Substitutions in a minibinder against a VOC domain-containing protein

The target, a VOC domain-containing protein: MAIRKTYARLWVDDLDASLSSLRPLVGAEPDLRFAFDEIELAAIGDFLVIAGPPEERARYGHGSATVIVDDLDAVVAGLTASGGEITTPEATSPTGRYLYARHAGGAEVEYVEWVPELVDRIIGSRAVRR

The starting minibinder, 79 residues long: SEEEEKKELKEFMKFVKEVRKSFEKEFNENGGKISYQVGLALQVVKDYYEEYKDLFEKYGIDISEYNWLMKNAKEAGFI

In silico complex, binder last:
Amino acid sequence: MAIRKTYARLWVDDLDASLSSLRPLVGAEPDLRFAFDEIELAAIGDFLVIAGPPEERARYGHGSATVIVDDLDAVVAGLTASGGEITTPEATSPTGRYLYARHAGGAEVEYVEWVPELVDRIIGSRAVRR
Amino acid sequence: SEEEEKKELKEFMKFVKEVRKSFEKEFNENGGKISYQVGLALQVVKDYYEEYKDLFEKYGIDISEYNWLMKNAKEAGFI
Repeated sequence: MAIRKTYARLWVDDLDASLSSLRPLVGAEPDLRFAFDEIELAAIGDFLVIAGPPEERARYGHGSATVIVDDLDAVVAGLTASGGEITTPEATSPTGRYLYARHAGGAEVEYVEWVPELVDRIIGSRAVRR
Repeated sequence: SEEEEKKELKEFMKFVKEVRKSFEKEFNENGGKISYQVGLALQVVKDYYEEYKDLFEKYGIDISEYNWLMKNAKEAGFI
């Protein structure tokens, strides 16, 4: 039930401008950058920077964070036991499993279980590798 | 070992096939749009191959699915 990475989501108008300001603060280049539809997205440090027209961003941006976890089922069980609820049903993709959940108190978060290879590639080494 | 490397590269090609299936499905069903999960997968495919290109060539692994995917994703403007 370990969280591997928490990304704070930033919705911006211009990805390059945002990366230019974040790069010196983070002290690193983006770990990940790609496009889909009219959206450009980059992961830099603990930020997930999402650029595109407001309408297109809204399709993907109703949560404040994206949290990468080892065991999505365990997260759902703990969340539900604590008064949270699933707001977007679990879906599967080649990169893993994901859903949106609202915590007790109202915070909405995307939880993602990436396939292990993707965790290693994007987040980097774990303290212990098997 | 070479056997483990070949196995990993072949497993990657299975992933590429799954990405192609998801890309075709979403692209065709959503009017030429794809989800961010497929967009991420496309970028991962591209980065992985570029990193391990020499091994794919060394072992002569069939990369026709990779070539198809990169060509079509590029033509669609996603990479």

The site combines target strands carrying L32, F34, F36 and Y98, loops carrying D37, P94 and T95, and helices carrying E56, Y60, L118 and R121. The binder's first helix sets F15, V19 and S22 against target P94. Its second helix lays Y36, Q37, L40, Q43 and V44 across a largely hydrophobic surface, then meets target R121 with Y48 and E51. Binder loop residues K33, I34 and F78 gather around target F36 and D37.

Every structure and binding change here comes from a computer model, and none is measured. Each mutant is compared with the parent, the best design up to that point.

Is binding preserved in the mutant carrying F15V and E18D? No, predicted binding is reduced. In the first helix, F15 rests against target P94 and E18 only grazes it. The mutant cannot be placed reliably on the target, so its contacts are unknown. Valine may cover the proline ring less well than phenylalanine, but the two substitutions cannot be judged separately.

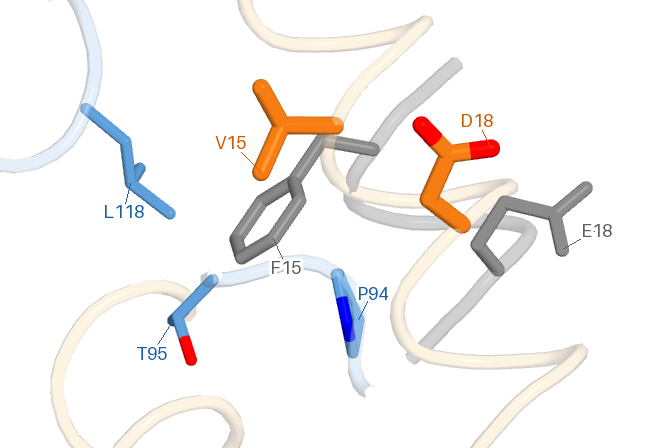
The F15V and E18D mutant near target P94, T95 and L118, with old side chains gray, new ones orange and target residues blue. The close-ups each come from a single predicted structure, whose polar contacts are dashed; the description keeps to bonds found in a majority of the models.

Does E51K help or harm binding? It harms predicted binding. E51, in the second helix, forms a salt bridge with target R121. The mutant's position is uncertain, but lysine would plausibly replace that attraction with repulsion between positive charges.

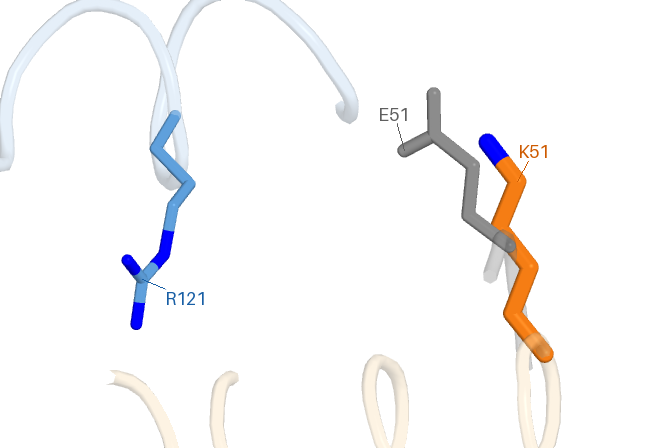
E51K beside target R121.

Compared with the parent, does Y36M bind better? Yes, predicted binding improves, and this mutant becomes the parent. At the start of the second helix, tyrosine lies against target F34 and F36. Methionine keeps both contacts and also reaches target L41 and Y60. Its flexible, nonpolar chain probably follows this hydrophobic pocket better than a rigid ring with a polar tip.

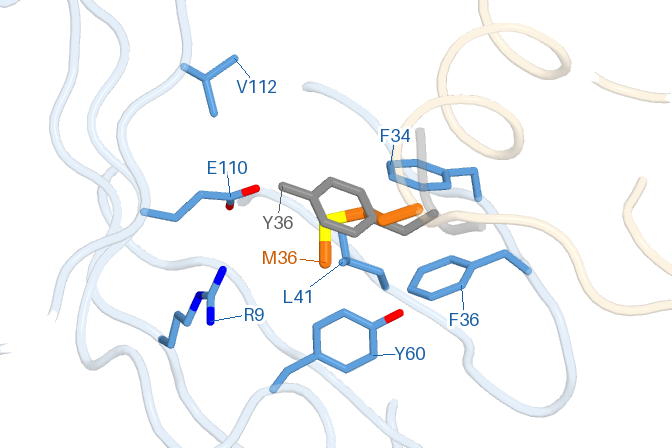
Y36M among target F34, F36, L41 and Y60.

Is binding preserved with L40I? No, it is predicted to fall sharply. L40 sits at the center of the interface, touching target L32, F34, T95, W114 and L118. No dependable arrangement emerges for the mutant. Isoleucine matches leucine in size but branches nearer the backbone, which suggests that shape matters here beyond hydrophobicity.

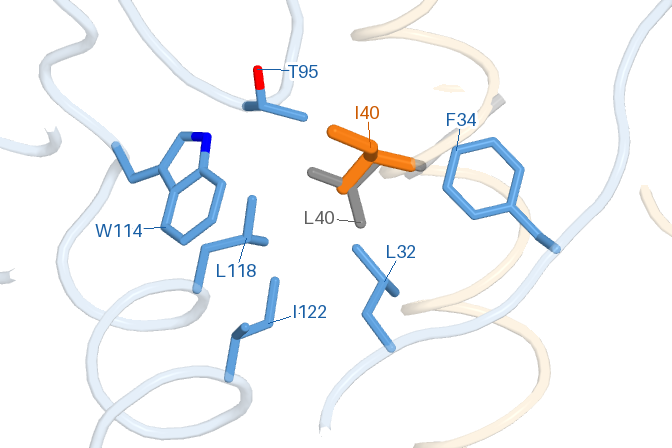
L40I among target L32, F34, T95, W114 and L118.

Do A41G and V44D together help or harm? They harm modelled binding. In the second helix, position 41 only brushes target T95 as either alanine or glycine. D44 keeps valine's contact with target L118 and gains a salt bridge to target R121, but binder E51 loses its own bridge to that arginine, so one ion pair merely replaces another. A charge beside leucine or a helix loosened by glycine could account for the decline.

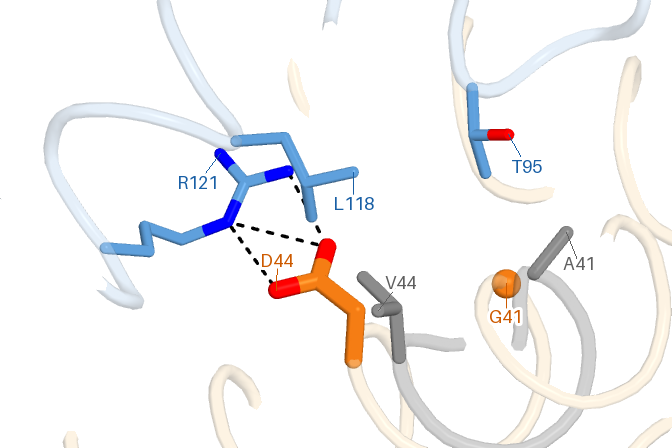
V44D and A41G near target T95, L118 and R121.

Does combining F15Y with G39N improve on the parent? No, computed binding declines steeply, and the model finds no convincing placement. In the parent, F15 leans on target P94, while G39 in the second helix skims target F34, A35 and F36. Asparagine may crowd that strand, although tyrosine's added hydroxyl could also contribute.

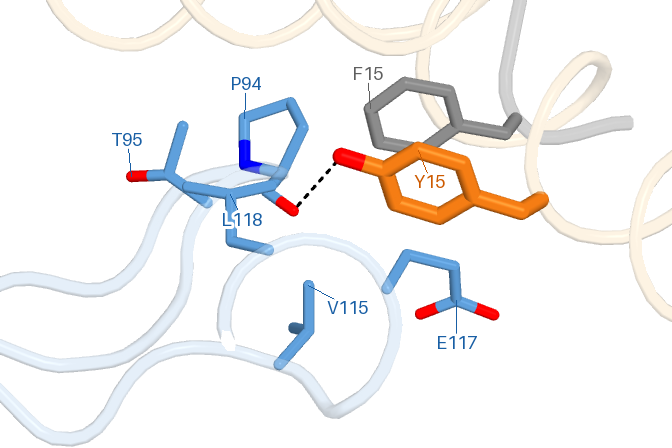
F15Y near target P94, T95, V115, E117 and L118.

Does binding hold up with M36F and A41G? No, it is predicted to be much weaker. Binder M36 fits among target F34, F36, L41 and Y60, while A41 lightly touches target T95. The new contacts are unresolved. A rigid ring may suit the pocket less well than methionine, as with the original tyrosine, but the glycine could share the blame.

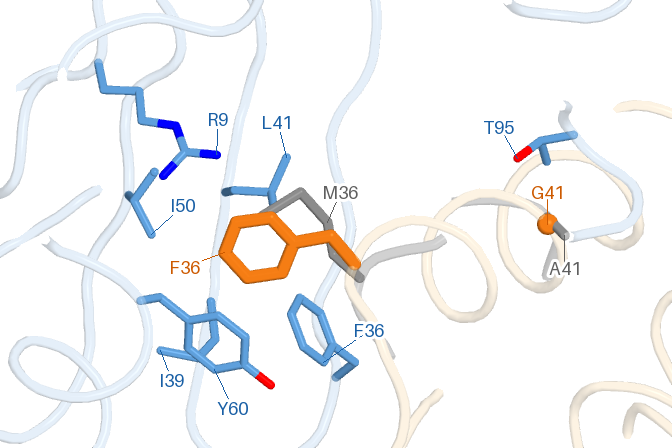
M36F and A41G with target F36, L41, Y60 and T95.

Put plainly, does E51W help or harm? It does great harm to predicted binding. The salt bridge to target R121 disappears, and tryptophan finds no lasting contact with the target. Aromatic rings can stack against arginine, but this one apparently offers nothing in return for the lost charge.

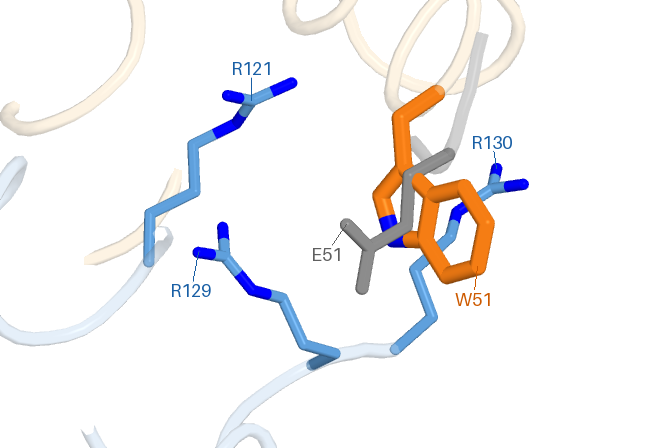
E51W with target R121, R129 and R130.

Is the mutant carrying M36L and F78W an improvement on the parent? No, modelled binding declines greatly, with no trustworthy structure for the complex. In the parent, both M36 and the loop residue F78 touch target F36. Branched leucine may lack methionine's reach toward target L41 and Y60, or tryptophan may be too bulky. The pair does not distinguish these possibilities.

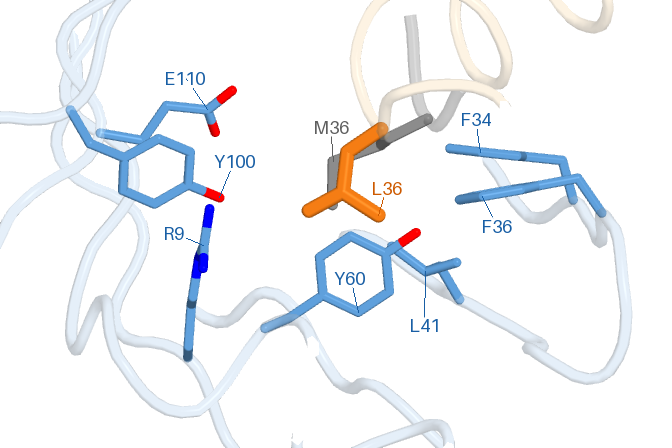
M36L among target F34, F36, L41 and Y60.

Is binding maintained with V19Y? No, the predicted loss is large. V19 is one of the first-helix residues surrounding target P94. The mutant cannot be positioned with confidence, but a much larger side chain could plausibly push the helix away from that loop.

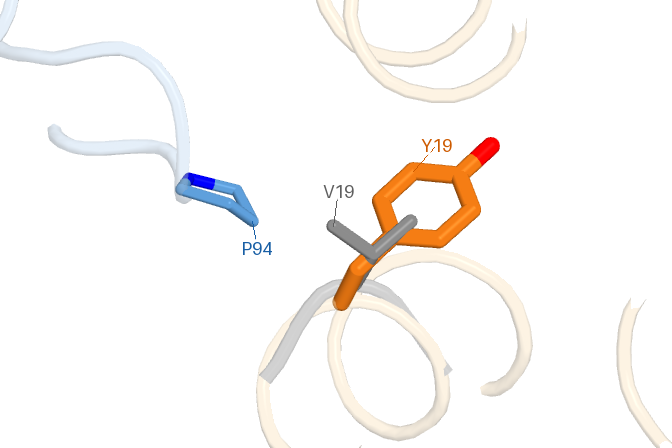
V19Y beside target P94, with the mutant laid onto the earlier design's pose.

Does G39V help or hurt? It badly hurts computed binding. Glycine lets the second helix pass close to target F34, A35 and F36, and no reliable fit is found with valine. The likeliest reading is that there is little room for a side chain, which also agrees with the mutant containing G39N.

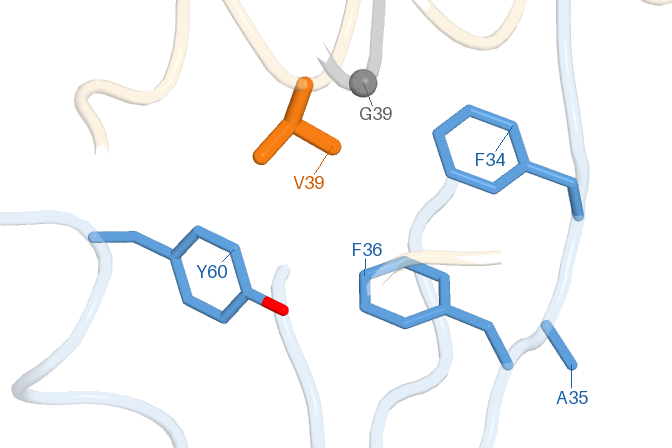
G39V near target F34, A35, F36 and Y60.

Set against the parent, does Q43N bind better? No, it is predicted to bind far less well. Q43 extends from the second helix to lie against target F34. Asparagine keeps the amide but is a methylene shorter and less suited to helices. Either difference could matter, and the mutant's placement is too uncertain to decide.

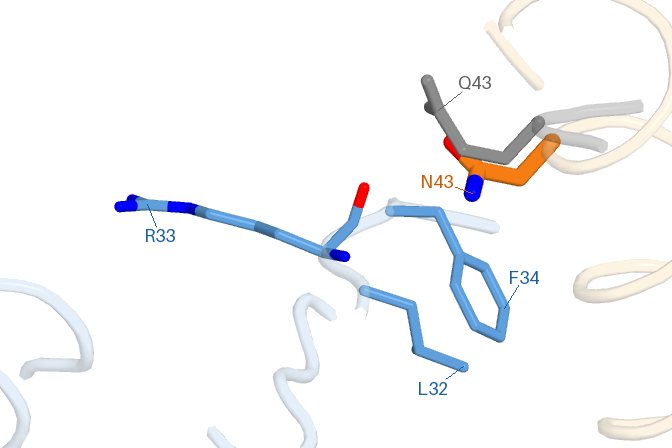
Q43N beside target L32, R33 and F34.

Is binding preserved in the V44L mutant? No, modelled binding is greatly reduced. Leucine still touches target L118, but contacts shift elsewhere. Binder E18 gains contact with target P94, binder E26 hydrogen bonds to target Y98, and binder K33 moves from target D37 to R59. Meanwhile binder S22 leaves target P94, and binder I34 loses its backbone hydrogen bond to target D37. The larger side chain may reseat the binder unfavorably, though the local contact does not explain the loss.

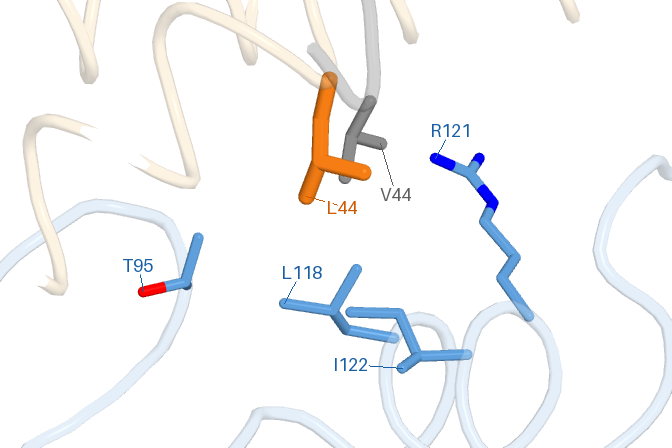
V44L near target T95, L118, R121 and I122.

Do S35K and Q37H together help or harm? They help predicted binding, and both pass into the parent. Loop position 35 only grazes target F36 before and after. At position 37, glutamine touches target S93 and Y98 and hydrogen bonds to the latter, whereas histidine lies against target Y98 and V112 and hydrogen bonds to target E110. Binder A41 also gains contact with target P94. A ring that can donate a hydrogen bond seems well suited to this partly nonpolar, partly acidic patch, but neither substitution is tested alone.

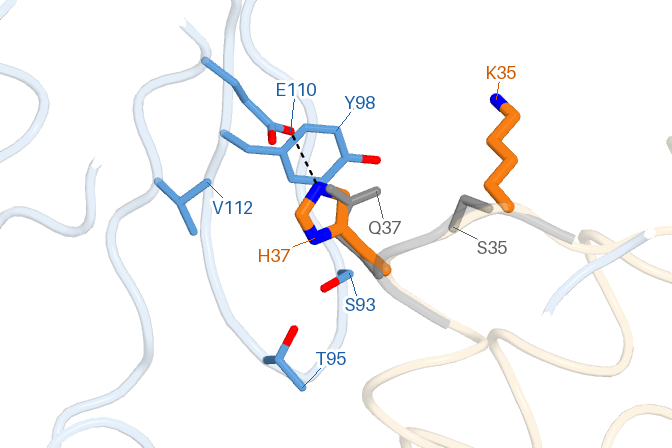
The Q37H and S35K mutant with target S93, Y98, E110 and V112.

Does Q43E improve binding over this parent? No, predicted binding is on a par, and Q43 stays. Glutamate rests against target F34 just as glutamine does. Taken with Q43N, this suggests that side-chain length matters more than charge here.

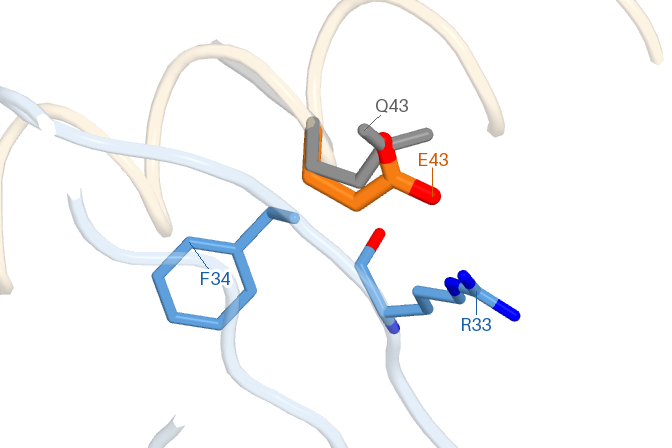
Q43E beside target R33 and F34.

Is binding retained with E51Y? No, computed binding is reduced. Tyrosine trades the salt bridge with target R121 for contact with target R129, and binder M36 loses touch with target Y60. As with lysine and tryptophan, removing the negative charge is a likely cost.

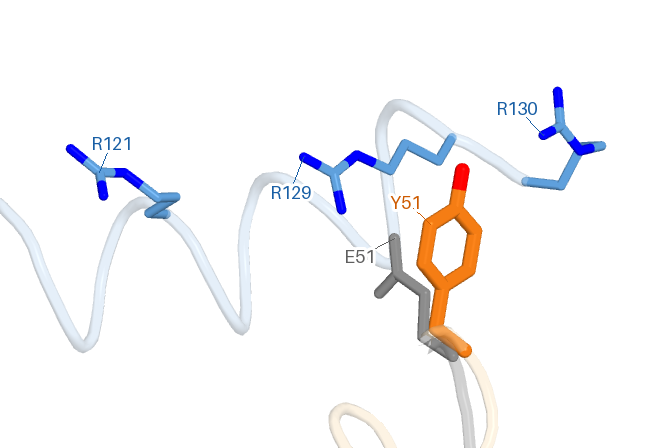
E51Y with target R121, R129 and R130.

Is I79E a help or a hindrance? It helps modelled binding and is carried forward. The terminal isoleucine has no persistent partner, whereas the backbone of E79 hydrogen bonds to that of target A35. Binder A76 gains a similar bond with target D37, and binder I34 gains a backbone hydrogen bond to target R59, although M36 loses contact with target F34. Because the new bonds involve backbone, glutamate probably acts indirectly, perhaps by favoring solvent and letting the tail settle along the target strand.

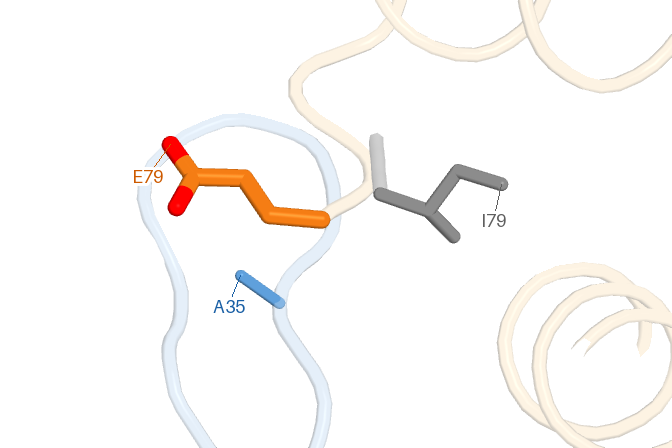
I79E beside target A35.

Compared with the parent, does the mutant carrying E18W and L40M bind better? No, predicted binding declines. Position 18 touches target P94 with either side chain. Methionine at 40 keeps target L32, F34 and W114 but gives up T95 and L118, and the backbone bond between binder E79 and target A35 is lost. Poorer central packing would agree with L40I, though an effect of tryptophan cannot be excluded.

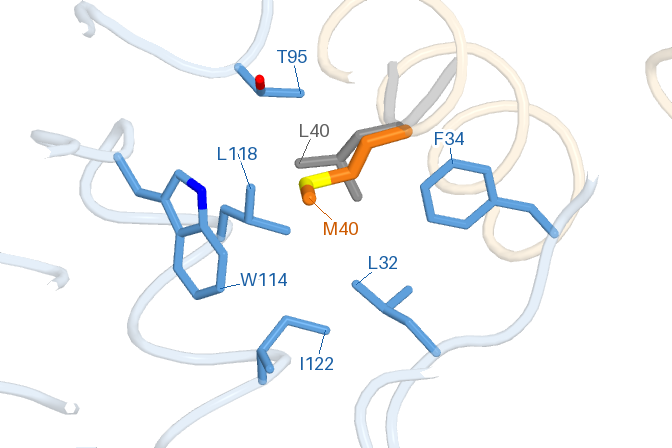
L40M among target L32, F34, T95, W114 and L118.

The best design overall carries S35K, Y36M, Q37H and I79E. Its interface is modelled with confidence, and it is predicted to bind far better than the starting design.

Its sequence is: SEEEEKKELKEFMKFVKEVRKSFEKEFNENGGKIKMHVGLALQVVKDYYEEYKDLFEKYGIDISEYNWLMKNAKEAGFE

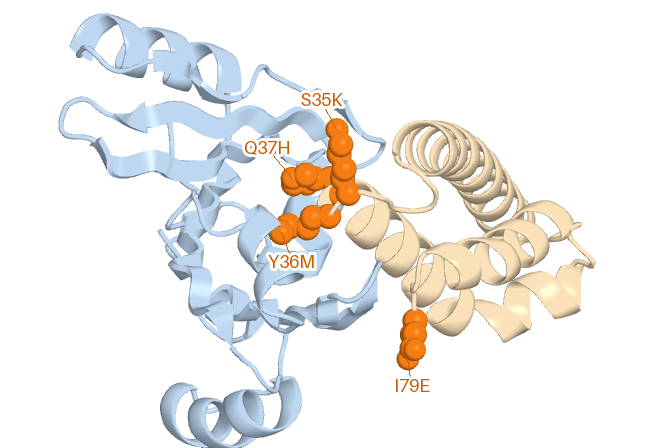
The whole final complex, with the target pale blue, the binder pale orange and side chains that differ from the start shown as orange spheres.

The predictions favor a closely fitted hydrophobic center on the binder's second helix: flexible methionine at 36 for target F36, L41 and Y60, and leucine at 40 for target L32, F34, T95, W114 and L118. Around it they favor glycine at 39, glutamine or glutamate at 43 against target F34, and histidine at 37, tested only alongside K35, facing target Y98, E110 and V112.

At the edges, they favor keeping binder F15 and V19 around target P94, the salt bridge from binder K33 to target E56, and a glutamate-ended tail whose backbone pairs with target A35 and D37. Valine at 44 and glutamate at 51 fare better than the replacements tried, although neither shows a steady contact in the final model. The changes to avoid, by these predictions, are added bulk at 19, 39 or 44, a shorter side chain at 43, loss of the acid at 51, and even a conservative change of shape at 40.